Scientist: The target is a Robl_LC7 domain-containing protein from Panagrellus redivivus.

Its sequence is: MGISIKQSLQRVLTTTTDVNTIIITDQDGVPIITEGLGEKIRYINTLTNAFATALEQGVKLGLGDLKSWTFVYETQQVVVLARAPFQIYILATPEANTIALTTLIEGHLKPILLELESVYRQVNGNKGF

The starting minibinder is: MKEEFDEFSKALLEFLRLFGPDPKGLKIETEDGDSLYFSPNLNLEDIKSYAKSFRKLLEKRRQ

Here is the predicted structure of the unmutated complex.
């Protein structure tokens, strides 16, 4: 009956052949879910923490309207979506169409993120700081 | 002397270099589709310059 958040992410990866990894973090860059069959990211916490720092500083500078960041490398592309209270990292092949990728992923991620936010609030409601 | 863009630019450069060698580019987009593209082989001063220019563009469009 119920489809787990992880199963929903696995379906996104299965339907998007150019995407190999999805990482969801909180606002501070702490990984919540990592799903994928692609390359493992060395130092994942350090990477996501560095981006969360950059985003926080960017907000202070008036760059807070930046909701999508695309990083292009020879062997991969990384799209990071700032969707409060989460950040979503999408690792894709260098040939991926990032516009089509972002559109597709946002459509599939909306219900997943709503469910994750609900669960996250329930689990952290007594411990929130 | 510190500039207001130092911490942003350092953090972004750290991410770029930790994630992979020699990025070919960075594209940053607003929800309205405005974008900023950074060329490859970025250094700290390039990031500061692009960020300052992009902020001015965003401020003008918000007014």

All structures and outcomes here come from computed models of the complex and ratings of their interfaces, rather than from measurements.

What happens when the binder takes L18N and R62L?

Colleague: The pair is predicted to be harmful. Originally, Leu18 in the binder's first helix rests against target Thr46 and Leu47, while Arg62 in its second helix forms a salt bridge with target Asp65. Asparagine is more polar and leucine has no charge, so both contacts may suffer, but the new complex cannot be modelled reliably. The starting sequence remains the working design.

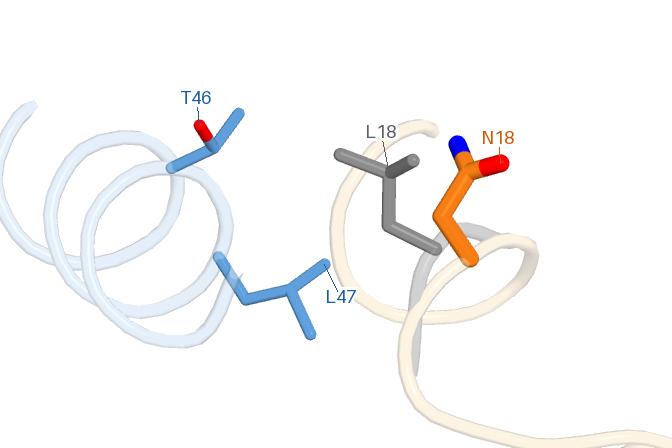
Binder mutation L18N beside target Thr46 and Leu47, with the old side chain in gray, the new one in orange and target residues in blue. Only one of the repeated predictions is pictured each time, with dashes for its possible hydrogen bonds; only those that persist from model to model count as bonds in the text.

Scientist: How about L16M with R55E?

Colleague: That scores below the working design. In the first helix, binder Leu16 touches target Phe71, and its backbone hydrogen-bonds to target Tyr73. In the second, binder Arg55 bonds to the backbone of target Leu61 and lies against Leu63. Glutamate cannot donate that hydrogen bond, but with no trustworthy structure, neither mutation can be singled out.

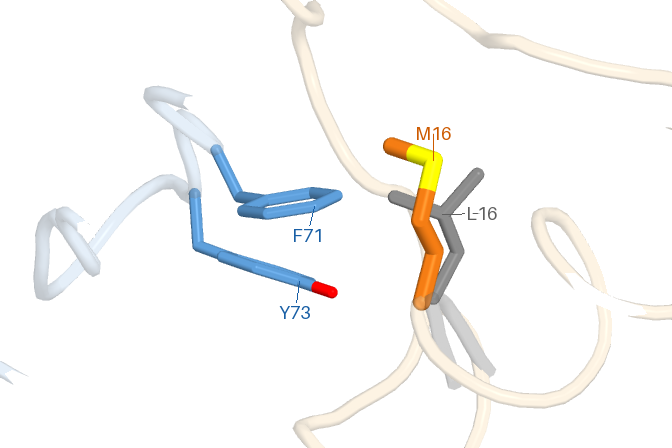
Binder mutation L16M near target Phe71 and Tyr73.

Scientist: And A11I with F15I, both in the first helix?

Colleague: Together they are predicted to be harmful. Binder Ala11 sits against target Thr53 and Ala54, and binder Phe15 reaches target Leu47, Phe51, Phe71 and Tyr89. The new arrangement is uncertain. Isoleucine could crowd the small site while failing to fill the large aromatic one, and its branched shape is less favorable in a helix than alanine's.

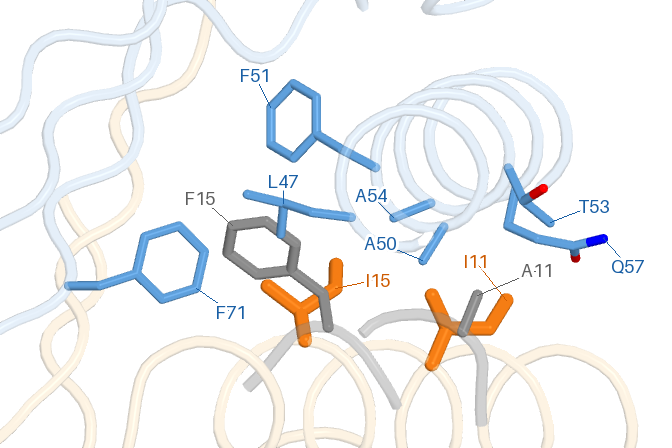
Binder mutations F15I and A11I among target Leu47, Phe51, Thr53, Ala54 and Phe71.

Scientist: What do E29A and L58F do?

Colleague: This design scores below the working one. Position 29 in the binder's strand keeps its backbone hydrogen bonds to target Lys67 and Ser68. In the second helix, Phe58 retains the contact with target Leu63 and adds Leu66, while binder Phe54 also reaches target Leu63. These added contacts do not explain the decline.

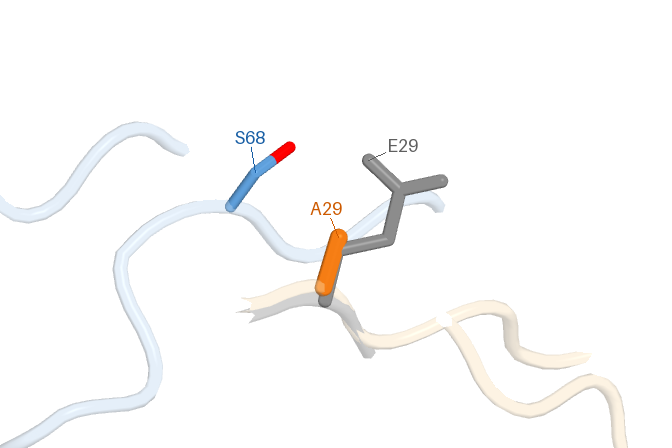
Binder mutation E29A next to target Ser68.

Scientist: What about R62L alone?

Colleague: It is predicted to be harmful by itself, and the binder's placement becomes uncertain. Leucine cannot replace arginine's salt bridge to target Asp65, which suggests that a positive, hydrogen-bonding side chain suits this end of the helix. It also means that the earlier paired result need not be due to L18N.

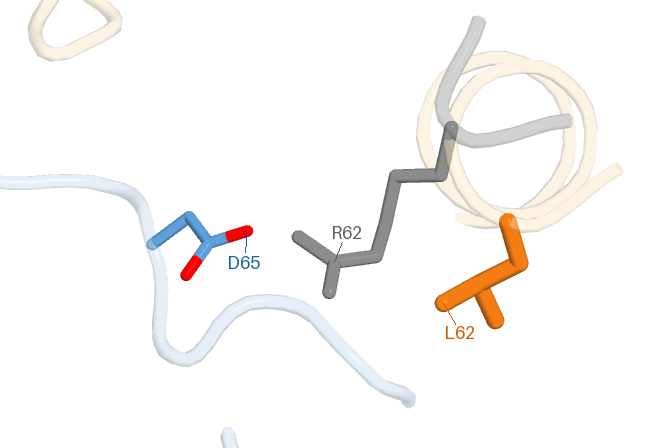
Binder mutation R62L with target Asp65.

Scientist: How does E4K with R55G fare?

Colleague: It scores below the working design and gives no dependable structure. Binder Glu4, just before the first helix, originally touches target Leu61, as does binder Arg55 through its hydrogen bond. Lysine reverses a charge, while glycine removes a side chain and tends to loosen helices. Either could contribute.

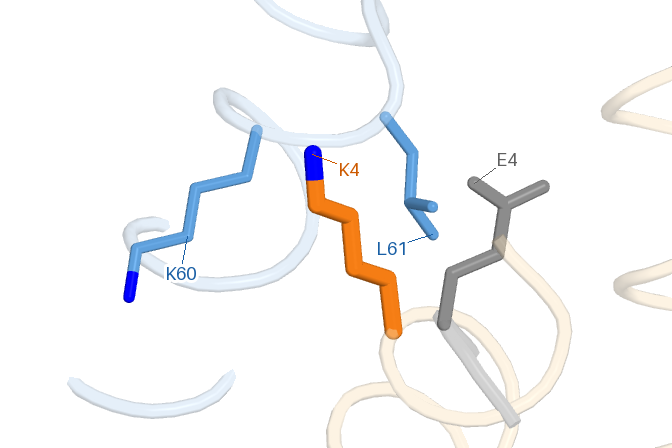
Binder mutation E4K beside target Lys60 and Leu61.

Scientist: And the single mutation L16F?

Colleague: Phenylalanine there is predicted to be harmful. Binder Leu16 lies against target Phe71 with a backbone bond to target Tyr73, and the new contacts cannot be established. Perhaps leucine's shape fits better than a rigid ring, even among aromatic neighbors. The starting sequence is still the working design.

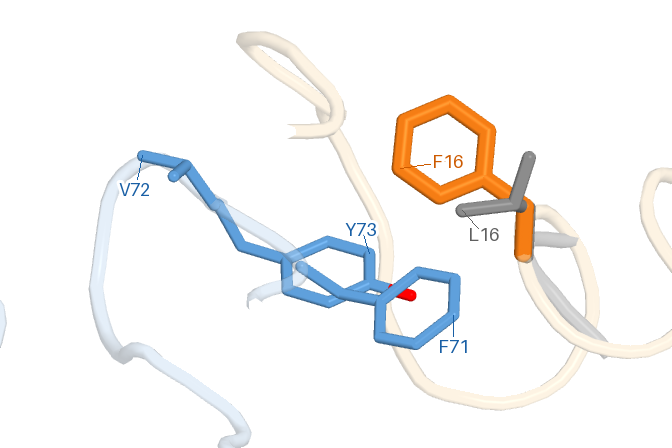
Binder mutation L16F near target Phe71, Val72 and Tyr73.

Scientist: What comes of L18N with G25I?

Colleague: The pair scores above the working design, and both mutations carry forward. Binder Gly25 pairs with target Val72 through backbone hydrogen bonding. Ile25 keeps that pairing and adds packing against the valine, and its branched side chain generally suits a strand. Binder Asn18 still touches target Leu47 but leaves Thr46.

There are apparent costs: binder Lys24 loses target Tyr73, binder Arg62 loses its salt bridge to target Asp65, and binder Glu31 comes near that like-charged aspartate. The strand packing may outweigh them, though this design does not separate the two mutations.

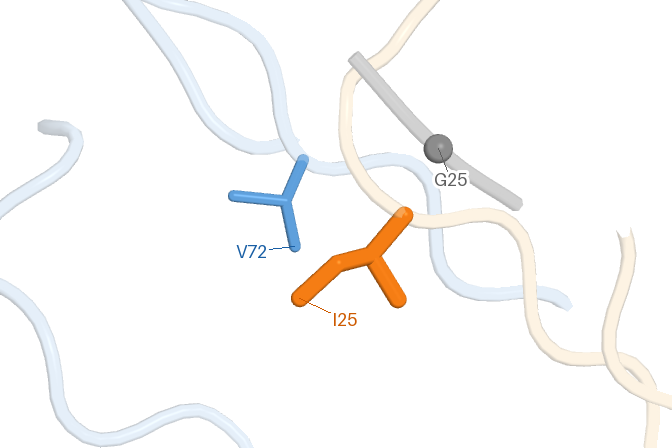
Binder mutation G25I beside target Val72.

Scientist: What does T30L do, further along that strand?

Colleague: It is predicted to be very harmful. Binder Thr30 only grazes target Leu63, Asp65, Leu66 and Lys67, yet with leucine no reliable complex emerges. A larger side chain may not fit there, or threonine may support the strand's shape. Such light contacts alone do not account for so large a drop.

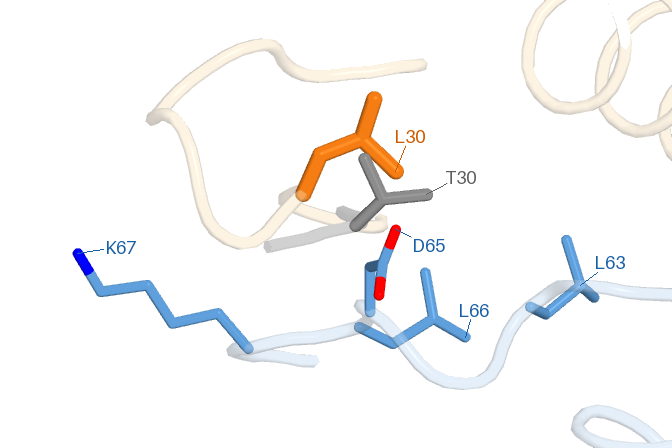
Binder mutation T30L with target Leu63, Asp65, Leu66 and Lys67.

Scientist: How about E7S and L58I?

Colleague: They score below the working design. Position 7 in the binder's first helix still meets target Gln57, and position 58 still meets target Leu63. Binder Phe15 gains target Ala50, but binder Arg62 loses a hydrogen bond it had been making to the backbone of target Gly62. That loss may matter, though it cannot be assigned to either mutation.

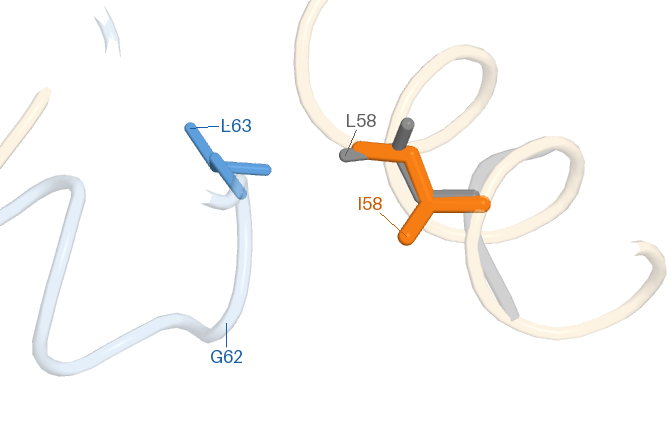
Binder mutation L58I near target Gly62 and Leu63.

Scientist: And two tyrosines, F19Y and I28Y?

Colleague: That design scores far below the working one. Binder Phe19 sits among target Leu47, Tyr73, Val78 and Leu91, while Ile28 on the binder's strand meets target Leu66 and Trp69. Both sites are largely nonpolar, so burying a hydroxyl or adding bulk could be costly. No dependable model of the mutant is available to confirm it.

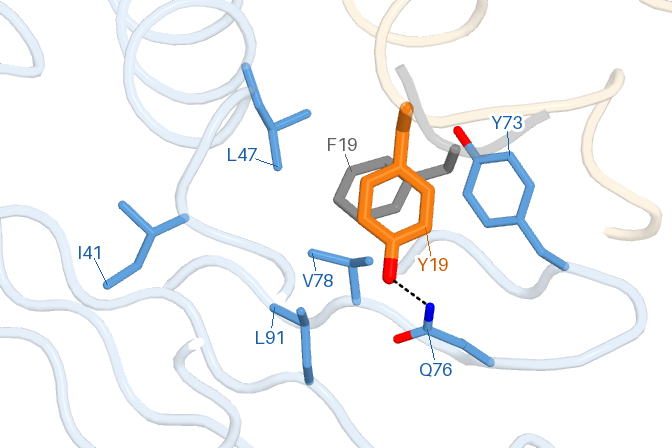
Binder mutation F19Y among target Ile41, Leu47, Tyr73, Gln76, Val78 and Leu91.

Scientist: What about D22I with K27I?

Colleague: The combination is predicted to be very harmful, leaving the binder's position unresolved. Binder Asp22, in the loop before the strand, only brushes target Tyr73, and binder Lys27 pairs with the backbone of target Thr70. Aspartate often stabilizes turns that isoleucine fits poorly, so a disturbed loop is one possibility.

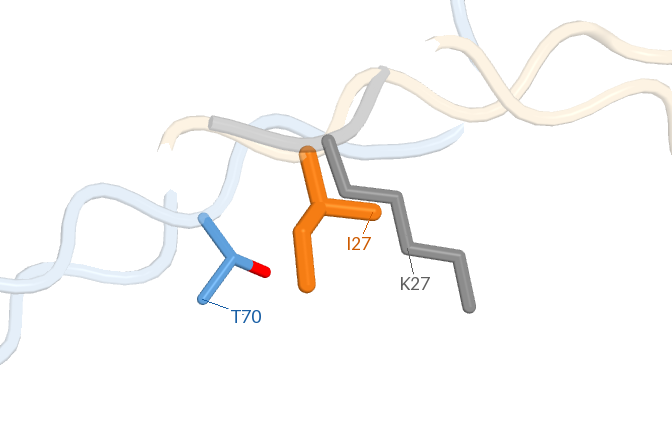
Binder mutation K27I next to target Thr70.

Scientist: How do E7K and F19L fare?

Colleague: They score below the working design, so neither is kept. Binder Lys7 still touches target Gln57. Binder Leu19 retains target Leu47, Tyr73 and Val78, trades Leu91 for Phe71, and makes a backbone hydrogen bond to target Gln76. Elsewhere, the binder's N-terminal end gains contacts with target Lys60 and Leu61, but binder Leu12 loses target Trp69 and binder Arg55 loses target Leu63. This mixture offers no clear cause.

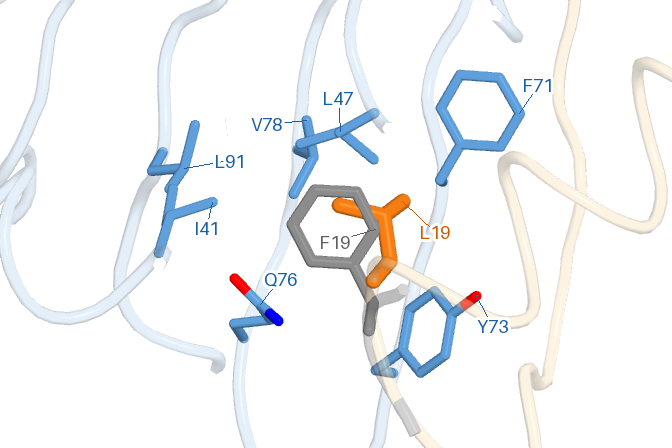
Binder mutation F19L among target Leu47, Phe71, Tyr73, Gln76, Val78 and Leu91.

Scientist: What happens with L26F?

Colleague: It is predicted to be helpful and joins the working design. This binder strand position touches target Phe71 before and after, and a ring may pack more fully against that aromatic partner. The surroundings shift too: binder Leu12 moves from target Trp69 to Phe51, binder Phe15 gains target Val78, and binder Leu58 gains target Leu66, while binder Arg55 loses target Leu63. The benefit may partly reflect that repacking.

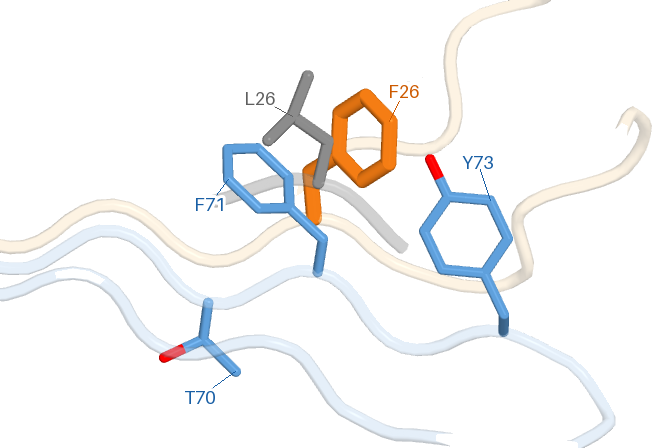
Binder mutation L26F beside target Thr70, Phe71 and Tyr73.

Scientist: What if I25G puts the glycine back?

Colleague: The reversal scores below the working design, so Ile25 stays. Backbone pairing with target Val72 survives. Binder Leu12 swaps target Phe51 for Trp69 and Phe71, binder Phe19 gains target Ile44, and binder Phe15 loses target Val78 and Val80. This isolates a predicted benefit of isoleucine, which may steady the strand and the packing around it.

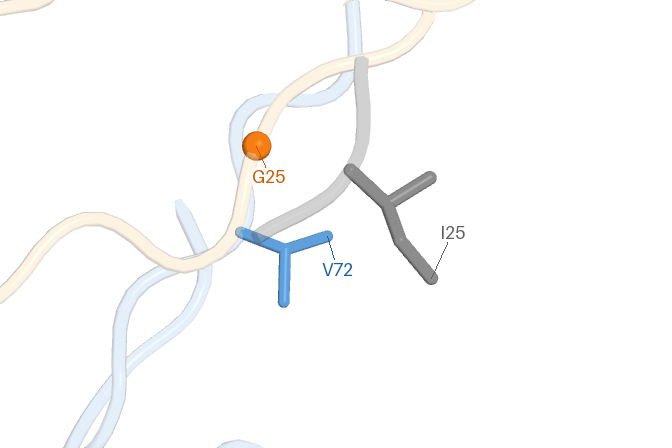
Binder mutation I25G near target Val72, with the old binder laid onto the new pose.

Scientist: And F8Y together with F19L?

Colleague: This pair scores above the working design, and both are adopted. In the binder's first helix, Tyr8 keeps phenylalanine's contacts with target Ala54, Gln57, Gly58, Leu61 and Leu63, but loses Trp69. Binder Leu19 again gains target Phe71, and a backbone hydrogen bond replaces its packing against target Gln76. Binder Phe15 loses target Val78 and Val80.

Tyrosine's hydroxyl may suit the partly polar surroundings of target Gln57. Still, F19L has now appeared in both a lower-scoring and a higher-scoring design, with different partners and backgrounds, so neither mutation earns the credit alone.

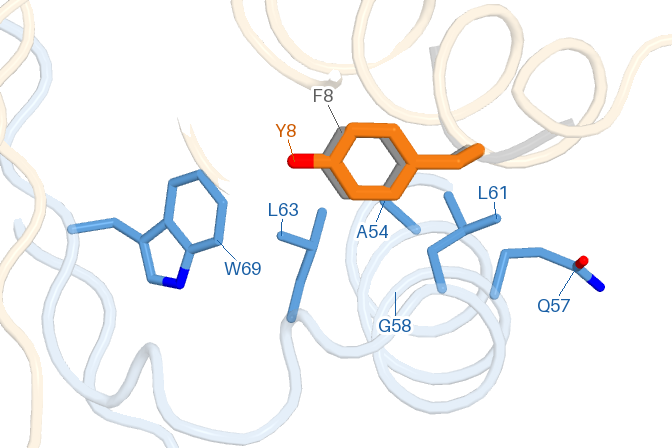
Binder mutation F8Y among target Ala54, Gln57, Gly58, Leu61, Leu63 and Trp69.

Scientist: What do L13I and K27I do?

Colleague: They are predicted to be harmful together. Position 13 in the binder's first helix has no consistent target contact either way, and position 27 keeps its backbone pairing with target Thr70. Binder Leu58 gains a contact with target Asp65. Little here explains the result, so the cost may lie within the binder.

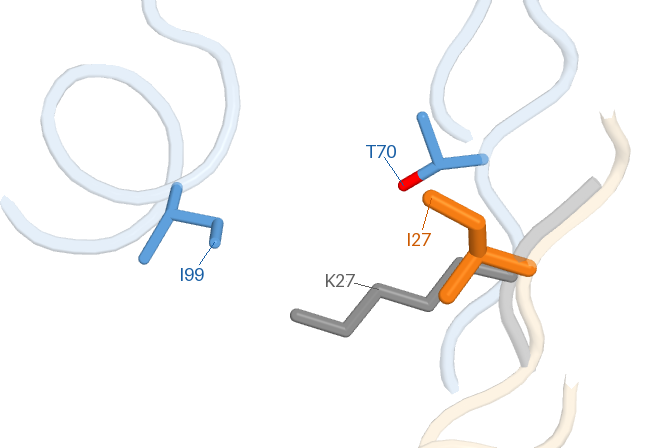
Binder mutation K27I with target Thr70 and Ile99.

Scientist: How about R61F?

Colleague: It scores far below the working design, with no reliable placement of the binder. Arg61, in the binder's second helix, has no lasting contact with the target, so the interface gives no explanation. Replacing a charge with a hydrophobic ring might disturb the binder's own fold.

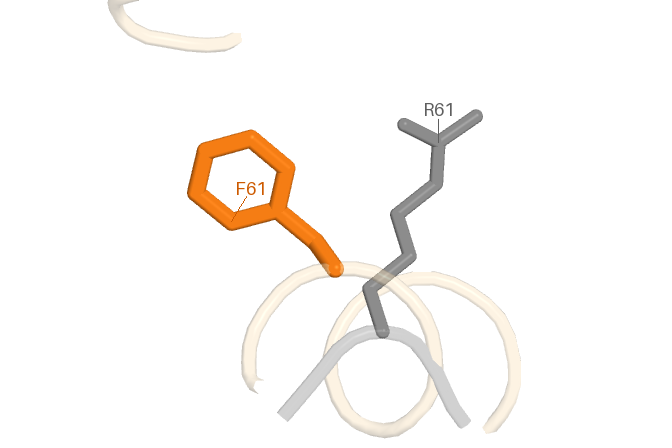
Binder mutation R61F, with no target residue close enough to be drawn.

Scientist: And R55Y?

Colleague: Tyrosine is predicted to be harmful, so arginine stays. In the working design, binder Arg55 only skims target Leu61 and Leu63, whereas Tyr55 settles against that Leu61. The firmer contact does not explain the lower score, although arginine's charge or flexibility may be useful here.

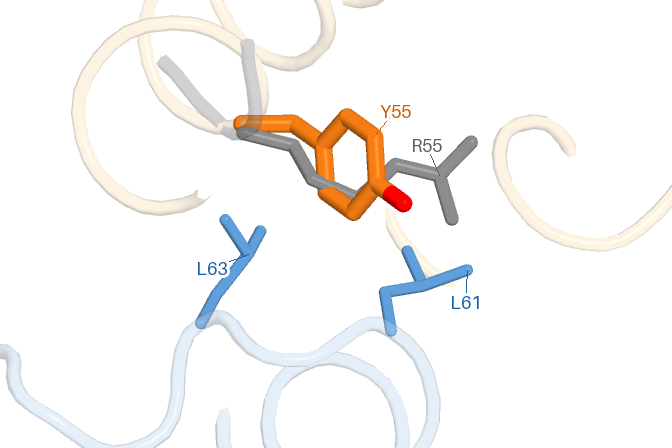
Binder mutation R55Y near target Leu61 and Leu63.

Scientist: Which design is best overall?

Colleague: The one carrying F8Y, L18N, F19L, G25I and L26F. It scores far above the start, and its interface is predicted with confidence.

Its sequence is: MKEEFDEYSKALLEFLRNLGPDPKIFKIETEDGDSLYFSPNLNLEDIKSYAKSFRKLLEKRRQ

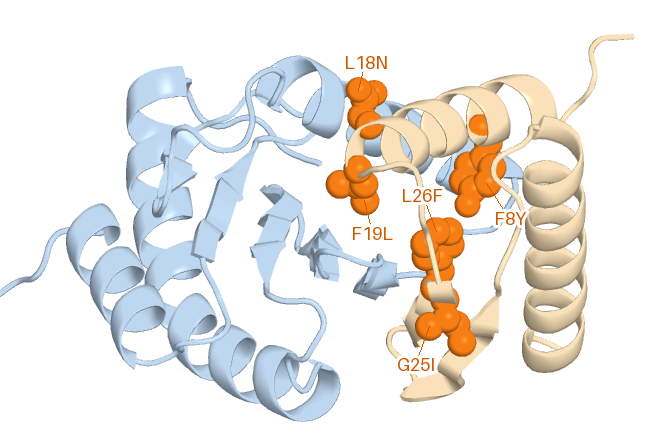
The whole final complex, with the target in pale blue, the binder in pale orange and side chains that differ from the start as orange spheres.

Scientist: So what does this target want from a binder?

Colleague: The predictions favor a binder strand whose backbone pairs with the target from Lys67 to Val72, flanked by hydrophobic packing. The best-isolated preferences are branched Ile25 against target Val72 and aromatic Phe26 against target Phe71. Binder Ile28 covers target Leu66 and Trp69.

Along the binder's first helix, the favored design has an aromatic ring at position 8 against the target helix from Ala54 to Leu61, a small Ala11, and Phe15 reaching target Phe51, Phe71 and Tyr89. Leucines fill binder positions 12, 16 and 19, although the choices at 8, 11, 15, 18 and 19 rest on paired mutations. On the second helix, the predictions favor keeping Leu58 against target Leu63 and Leu66, and a positive Arg62 near target Asp65 and Gly62.

They disfavor glycine at binder position 25, phenylalanine at 16, tyrosine at 55, and tyrosines at 19 and 28 together. They also argue against treating lightly engaged polar residues as free space for hydrophobic ones: T30L, R61F and the D22I and K27I pair all bring large predicted losses.